The target is a DUF1573 domain-containing protein from Chryseobacterium, possibly just one domain of it: MKKKEDGTTVDFGTLKKKNILSKNYSFKYINQMHDTLKVYGVLDGCDCTTSKVKEGLYSKNDTIIVETSYNPNKYKDKGLIVKQIFLVTNKTISKYDTIYPFTLKGIVE

The starting binder is an antibody Fv: VH: QVQLQQSGAELMKPGASVKISCKSTGYTFTDDYMEWIKQRPGHGLEWIGEIDPKNGEINYNEKFKGKATFTADTSSNTAYMQLSSLTFEDSAVYYCARDVPLNGQYAMDYWGQGTSVTVSS VL: DIVMTQSPSSLSASLGGRVTITCKASQDVIVNLGWYQHRPGKGPRLLIHYVKFLAPGIPSRFSGGGSGRDYSFNISNLEPEDIATYYCLQSKLPYTFGGGTKLEIK

Structure prediction before any mutation:
Amino acid sequence: MKKKEDGTTVDFGTLKKKNILSKNYSFKYINQMHDTLKVYGVLDGCDCTTSKVKEGLYSKNDTIIVETSYNPNKYKDKGLIVKQIFLVTNKTISKYDTIYPFTLKGIVE
Amino acid sequence: QVQLQQSGAELMKPGASVKISCKSTGYTFTDDYMEWIKQRPGHGLEWIGEIDPKNGEINYNEKFKGKATFTADTSSNTAYMQLSSLTFEDSAVYYCARDVPLNGQYAMDYWGQGTSVTVSS
Amino acid sequence: DIVMTQSPSSLSASLGGRVTITCKASQDVIVNLGWYQHRPGKGPRLLIHYVKFLAPGIPSRFSGGGSGRDYSFNISNLEPEDIATYYCLQSKLPYTFGGGTKLEIK
Repeated sequence: MKKKEDGTTVDFGTLKKKNILSKNYSFKYINQMHDTLKVYGVLDGCDCTTSKVKEGLYSKNDTIIVETSYNPNKYKDKGLIVKQIFLVTNKTISKYDTIYPFTLKGIVE
Repeated sequence: QVQLQQSGAELMKPGASVKISCKSTGYTFTDDYMEWIKQRPGHGLEWIGEIDPKNGEINYNEKFKGKATFTADTSSNTAYMQLSSLTFEDSAVYYCARDVPLNGQYAMDYWGQGTSVTVSS
Repeated sequence: DIVMTQSPSSLSASLGGRVTITCKASQDVIVNLGWYQHRPGKGPRLLIHYVKFLAPGIPSRFSGGGSGRDYSFNISNLEPEDIATYYCLQSKLPYTFGGGTKLEIK
């Protein structure tokens, strides 16, 4: 089982929520693959996050930055949370799988 | 222009078998999966299964194992589906569709025109 | 098998109007979701793949969204050509369609 590099997981630790509070996080994923990656966008696993990425071509060793805004009050999150964000590219690994999940995790109080 | 041309309508008796063809033009037949879809009146669309023409690998919907058999002829760029032991429940319009990567994820971007199969006694 | 519950089963709307169709999955489909148009007498047509990405040649008045188990599809500025049945599709094996939504223009 491979360990995830820091670029695909953001652990925000503990977040003490307030009424009507969104927090911003960044994923910095380095394209370590042999070929140019074409990025078409991102998808949020939950409408409690809103994510964006610069579309376009990324060469080997380029950094792909995914900016994510998380609203822990949308579904009154409490305790351990895990949110996934999906990068849409031309390099789908499997016909049936969603590509490269980014993981936002932590504890919401 | 990508085109999937299906064989014509079939009127069949219960217990018979029928073979539907789907001829591909305008792309490299072996590059993409071929999907088969059933549309029975009042029941919407139902996925029967798929074949990879490059290597002959097949995934059947369990509901259609033993009913449907897929083949592909790379010399004629034609996919086939045979339906065996026909019953009234097999009366439907059947579609082929190619499943291709769009932005890295597969979707059925071109469909055949449909083949009507009517099973009556 | 993942069950896709599509709503409504039918609807009527006015030309130039806007409609929303929803699909709820029995399990997370992890964004493996598309939307298809089936006009009478024609083969189905891909509109949206991967939840929200328009297929080539599809006008932007079609849109999609959602995540997890809950997905939506919208048509704005309805035109007569939009009279059709619409289906969501989830593409984890086995592929399963929603029950369809028959759209009429009044």

The site combines strands carrying Tyr40, Leu43, Phe86 and Val88 with loops at Gly45 to Asp47 and Asn90 to Ile99. Initially the heavy chain (HC) surrounds Lys95, the light chain (LC) covers Leu43, and both reach Tyr96. Binder residues are labelled HC or LC and numbered sequentially along each chain; unlabelled residues are the target's. All structures and binding effects here are computed, not observed. Each step modifies, and is compared with, the best design so far.

Step 1. Under LC p.Asn32Lys + p.Tyr95Gln, interaction with the target is predicted to be favoured. In CDR-L1, LC Asn32 only grazes Tyr96 and Asp97, whereas the longer lysine hydrogen-bonds to the Asp97 backbone. In CDR-L3, LC Gln95 trades tyrosine's Lys95 bond and Tyr96 packing for a hydrogen bond to Tyr96. Either could help, and both carry forward.

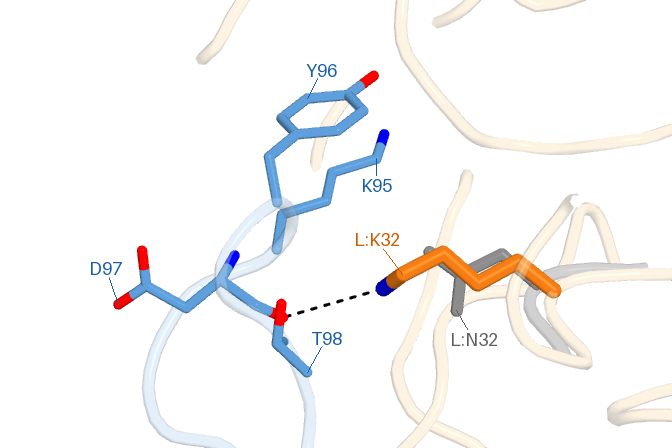
LC p.Asn32Lys near Tyr96 and Asp97, with the old side chain gray, the new one orange and target residues blue. In every panel, a dashed line is a polar contact in that particular model; a bond that most other predictions lack is treated as absent in the text.

Step 2. Following HC p.Glu50Val + p.Gly104His, predicted binding is sharply reduced, and the complex cannot be modelled reliably. Valine cannot reproduce the salt bridge to Lys95 or hydrogen bond to Tyr96 made by HC Glu50 in CDR-H2. HC Gly104, in CDR-H3, bonds backbone to backbone with Thr89, an approach histidine may obstruct.

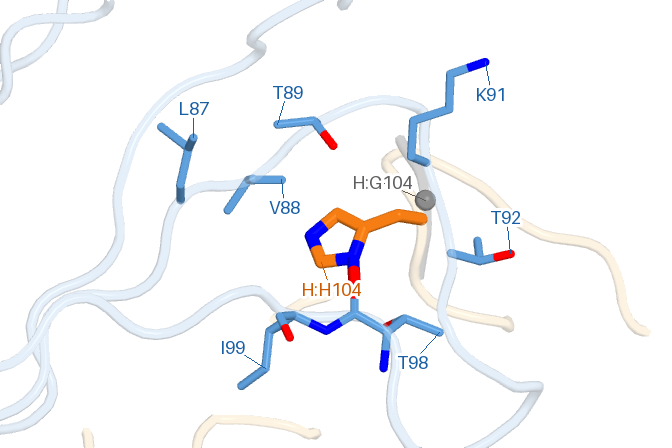
HC p.Gly104His near Thr89 and Thr92.

Step 3. Think of HC p.Tyr106Leu + LC p.Val31Ile as a major predicted downgrade, with no dependable binding geometry. Leucine removes the CDR-H3 ring lying against Lys95, while isoleucine adds bulk where CDR-L1 meets Leu43 and Phe86. Either could spoil the fit.

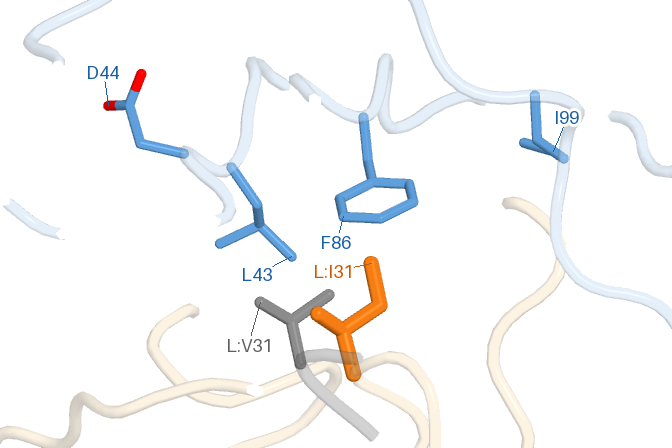
LC p.Val31Ile near Leu43 and Phe86.

Step 4. For predicted binding, HC p.Ile58Thr + p.Asn103Tyr is strongly beneficial. HC position 58, in CDR-H2, makes no lasting contact either way. HC position 103, in CDR-H3, still rests on Tyr40, now with a broad aromatic face, making it the likelier contributor. HC Gly104 also gains a backbone bond to Ile93, and HC Tyr33 reaches Tyr96. Both replacements are kept.

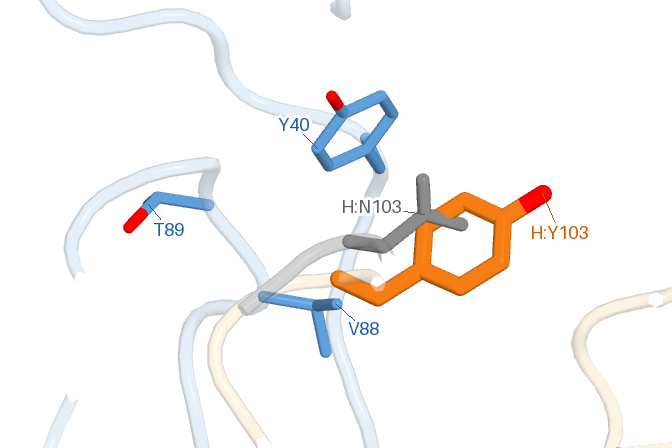
HC p.Asn103Tyr beside Tyr40.

Step 5. Under HC p.Tyr103Asn + p.Gly104Phe, interaction is predicted to be heavily disfavoured, and no convincing complex emerges. Earlier designs dock with HC Asn103 against Tyr40, so suspicion falls on phenylalanine, which may block the close backbone pairing with Thr89 and Ile93.

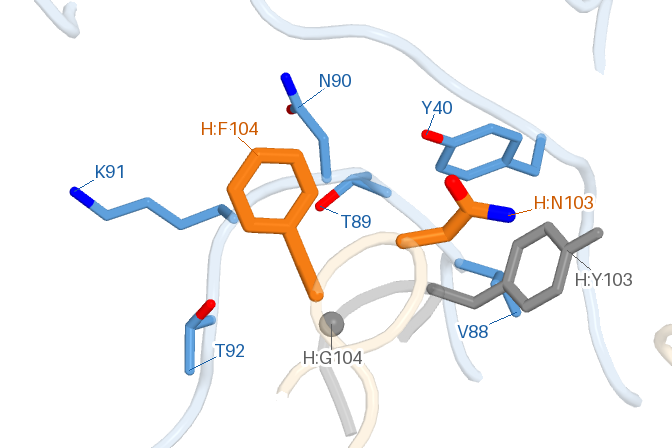
HC p.Tyr103Asn + p.Gly104Phe overlaid on the earlier pose, near Tyr40 and Thr89.

Step 6. Following LC p.Val31Leu + p.Lys52Leu, modelled binding is reduced. LC Leu31 keeps the contacts with Leu43 and Phe86. In CDR-L2, LC Leu52 still touches Leu43 but cannot make lysine's hydrogen bond to the Val42 backbone, a plausible cost. The HC Gly104 bond to Ile93 also disappears.

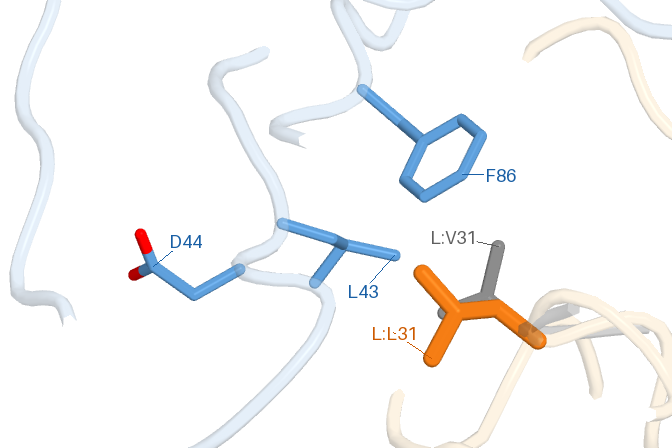
LC p.Val31Leu near Leu43 and Phe86.

Step 7. Think of LC p.Tyr50Asp + p.Phe53Tyr as a large downgrade to expected binding. Both CDR-L2 rings originally cover Leu43 and Val88. LC Asp50 only brushes Leu43, and its charge probably suits this greasy patch poorly. LC Tyr53 keeps both contacts but loses phenylalanine's contact with Tyr40.

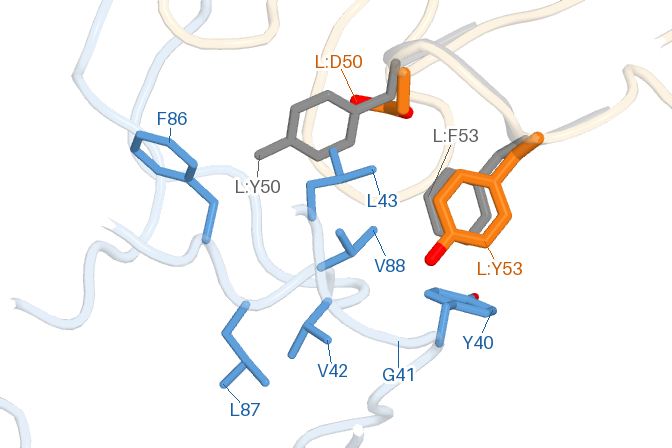
LC p.Tyr50Asp + p.Phe53Tyr near Tyr40, Leu43 and Val88.

Step 8. For predicted binding, HC p.Glu50Ile + p.Asp99Gln is severely detrimental, leaving the binder's placement uncertain. Both acids, the latter in CDR-H3, form salt bridges with Lys95, and neither replacement is charged. As in step 2, a hydrophobic residue at HC position 50 also forfeits the Tyr96 hydrogen bond.

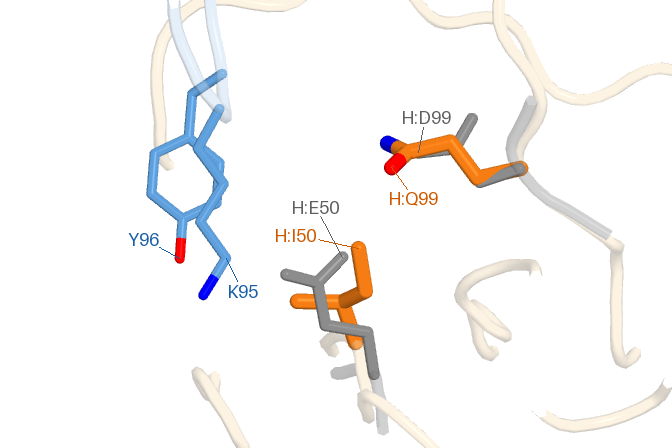
HC p.Glu50Ile + p.Asp99Gln near Lys95 and Tyr96.

Step 9. Under HC p.Asn59Gly + p.Asp99Pro, interaction is computed to be strongly disfavoured. Glycine gives up a faint CDR-H2 contact with Tyr96, and proline gives up a Lys95 salt bridge with nothing in return. Proline may also distort CDR-H3, since HC Gly104 loses its bond to Ile93.

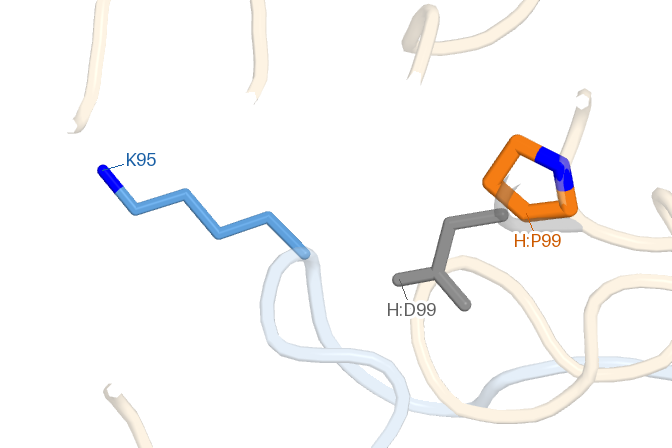
HC p.Asp99Pro near Lys95.

Step 10. Following HC p.Gly104Arg + p.Tyr106Arg + LC p.Leu93Met, predicted binding drops steeply, with no trustworthy pose. The arginines replace the backbone-pairing glycine and the ring against Thr92 and Lys95, possibly bringing both crowding and charge repulsion. The effect of changing LC Leu93, which lies against Tyr96 in CDR-L3, cannot be separated out.

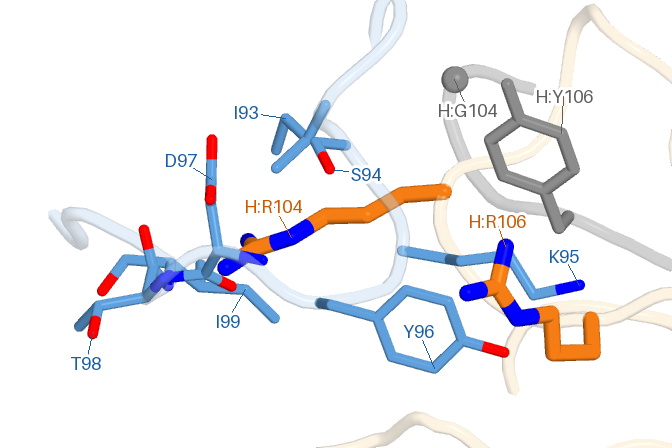
HC p.Gly104Arg + p.Tyr106Arg overlaid on the earlier pose, near Ile93 and Lys95.

Step 11. Think of HC p.Tyr106Ser + LC p.Tyr50Arg as a substantial predicted downgrade, again without a credible complex. Serine is probably too small to cover Thr92 and Lys95, and arginine puts a charge where a ring covers hydrophobic Leu43 and Val88.

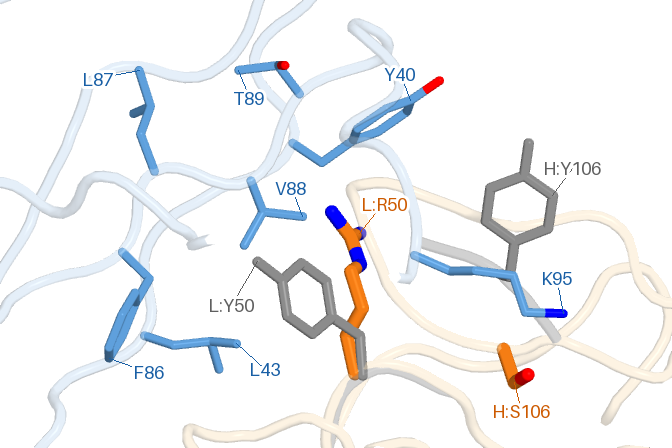
HC p.Tyr106Ser + LC p.Tyr50Arg overlaid on the earlier pose, near Leu43, Val88 and Lys95.

Step 12. For modelled binding, HC p.Pro101Arg + LC p.Val31Ile is highly detrimental, and docking is unresolved. HC Pro101 rests on Thr92 and may brace CDR-H3 in a way flexible arginine cannot. LC Ile31 recurs from step 3, but size alone is a weak explanation, since leucine there retains the Leu43 and Phe86 contacts.

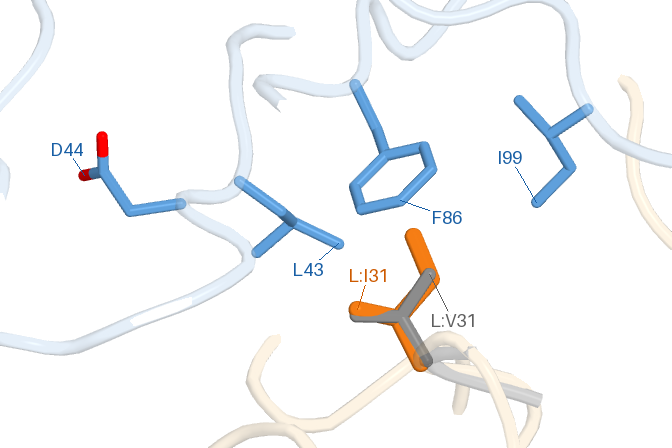
LC p.Val31Ile near Leu43 and Phe86.

Step 13. Under HC p.Pro101Ile + p.Gln105Leu, interaction is expected to be disfavoured. Isoleucine preserves the Thr92 contact, while leucine, further along CDR-H3, loses glutamine's glancing contacts with Ile93 and Ile99. HC Tyr33 also leaves Tyr96. These small shifts give no clear explanation.

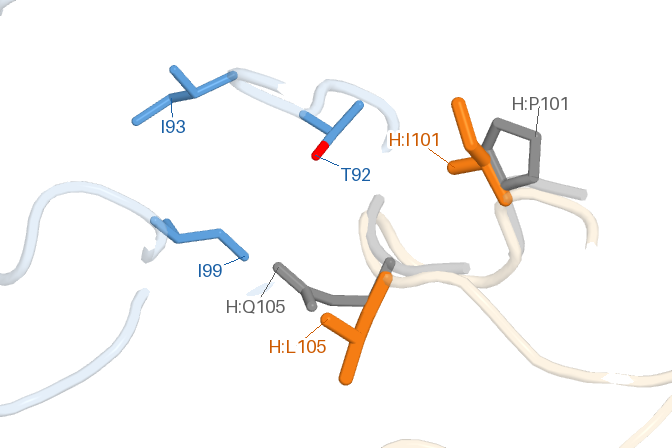
HC p.Pro101Ile + p.Gln105Leu near Thr92, Ile93 and Ile99.

Step 14. Following HC p.Tyr103Gln + p.Tyr106His, computed binding is greatly reduced, and no reliable arrangement is found. Glutamine removes the ring against Tyr40, and histidine offers Thr92 and Lys95 a smaller, more polar one. Lost packing surface is a reasonable suspect at both positions.

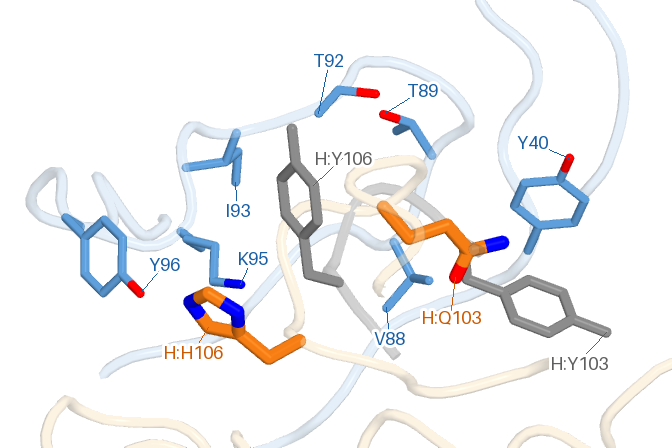
HC p.Tyr103Gln + p.Tyr106His overlaid on the earlier pose, near Tyr40, Thr92 and Lys95.

Step 15. Think of HC p.Tyr103Thr + LC p.Lys52Ala as a big downgrade to predicted binding. Threonine still touches Tyr40, presumably over less area. Alanine loses both the Val42 backbone bond and the Leu43 contact, and neighbouring LC Val51 leaves Leu43 too.

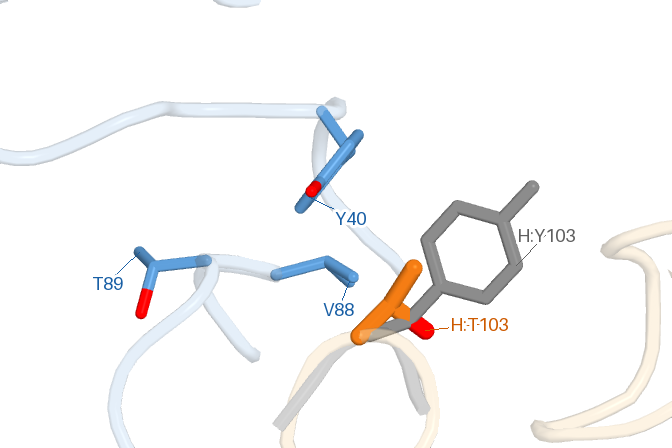
HC p.Tyr103Thr beside Tyr40.

Step 16. For predicted binding, HC p.Asp99Ser + p.Val100Thr + LC p.Lys92Met is beneficial. HC Ser99 exchanges the Lys95 salt bridge for a hydrogen bond, so that acid is dispensable here. HC position 100 stays without steady contact, and LC Met92, in CDR-L3, newly grazes Tyr96. The contacts do not explain the gain, especially as HC Gly104 loses its Ile93 bond. All three replacements carry forward.

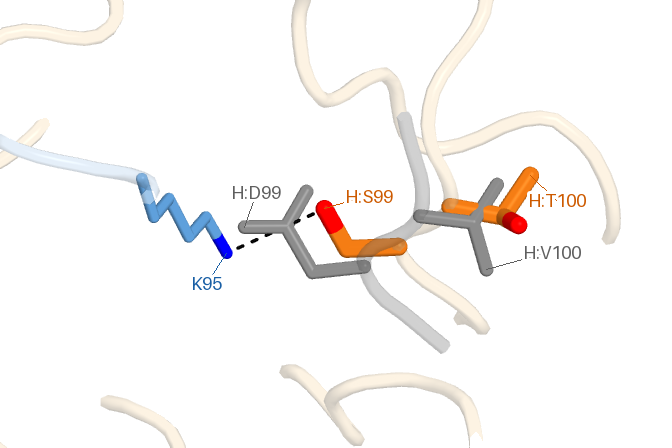
HC p.Asp99Ser + p.Val100Thr near Lys95.

Step 17. Under HC p.Gln105Gly + p.Tyr106Trp, interaction is predicted to be favoured. Tryptophan keeps the packing against Thr92 and Lys95 and adds a hydrogen bond to the Ile93 backbone. Glycine swaps contact with Ile99 for a light touch on Thr92, perhaps making room for the larger ring. HC Gly104 regains Ile93, although HC Ser99 releases Lys95 and LC Tyr50 leaves Val88. The pair is kept.

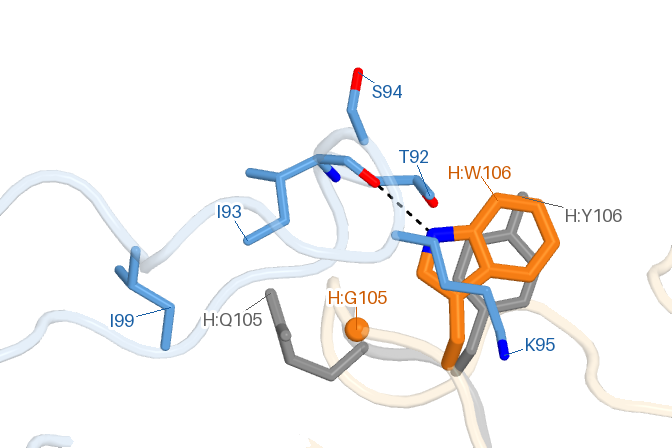
HC p.Gln105Gly + p.Tyr106Trp near Thr92, Ile93 and Lys95.

Step 18. Following HC p.Pro101Gly + LC p.Val31Thr, expected binding falls sharply, with no well-defined complex. Glycine removes the proline against Thr92 and probably loosens the loop. Threonine resembles valine in shape but presents a hydroxyl to hydrophobic Leu43 and Phe86.

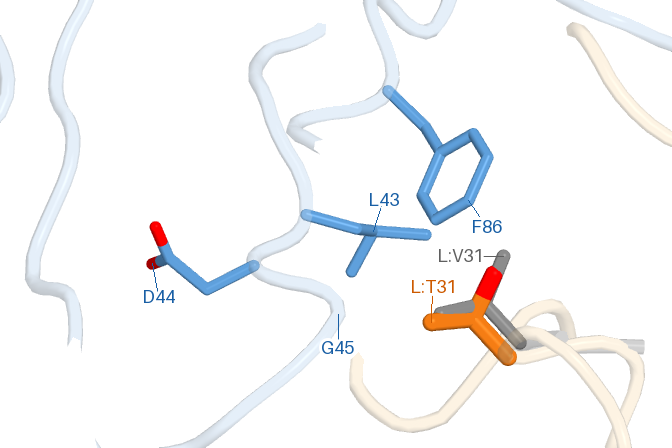
LC p.Val31Thr near Leu43 and Phe86.

The best design overall comes from step 17 and includes the replacements from steps 1, 4 and 16. It has a confidently modelled interface and far better predicted binding than the start: VH: QVQLQQSGAELMKPGASVKISCKSTGYTFTDDYMEWIKQRPGHGLEWIGEIDPKNGETNYNEKFKGKATFTADTSSNTAYMQLSSLTFEDSAVYYCARSTPLYGGWAMDYWGQGTSVTVSS VL: DIVMTQSPSSLSASLGGRVTITCKASQDVIVKLGWYQHRPGKGPRLLIHYVKFLAPGIPSRFSGGGSGRDYSFNISNLEPEDIATYYCLQSMLPQTFGGGTKLEIK

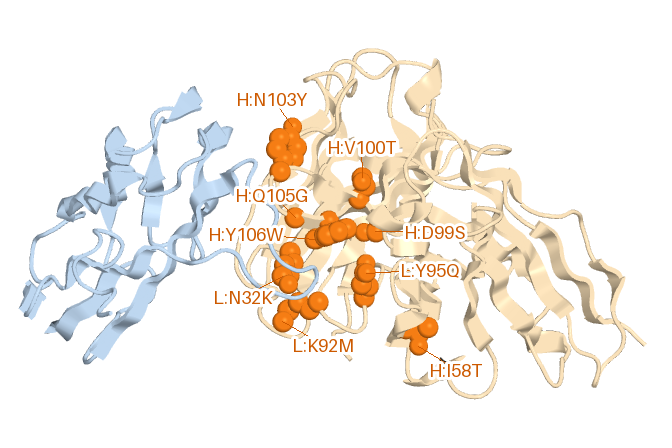
The final complex, with the target pale blue, the binder pale orange and side chains that differ from the start as orange spheres.

So what does this target want? Since replacements always come in groups, preferences at single positions remain inferences. Around Lys95 and Tyr96, the predictions favour the acids HC Glu35 and Glu50, with packing from HC Tyr33 and LC Leu93 and hydrogen bonds from LC Gln95 to Tyr96 and LC Lys32 to the Asp97 backbone. HC position 99 accepts serine.

In CDR-H3, they favour HC Pro101 against Thr92, an aromatic HC Tyr103 against Tyr40, and HC Gly104 for backbone pairing with Thr89 and Ile93. HC position 106 prefers a large ring, with tryptophan beside HC Gly105 doing best. Over Leu43, Phe86 and Val88, they favour hydrophobic cover from LC Val31, Tyr50 and Phe53, with LC Lys52 bonding to the Val42 backbone.

The predictions argue against bulk at HC position 104, smaller or charged residues at HC position 106, hydrophobic substitutes for HC Glu50, proline at HC position 99 and charge at LC position 50. Even conservative changes to LC Val31 appear only in designs predicted to bind worse.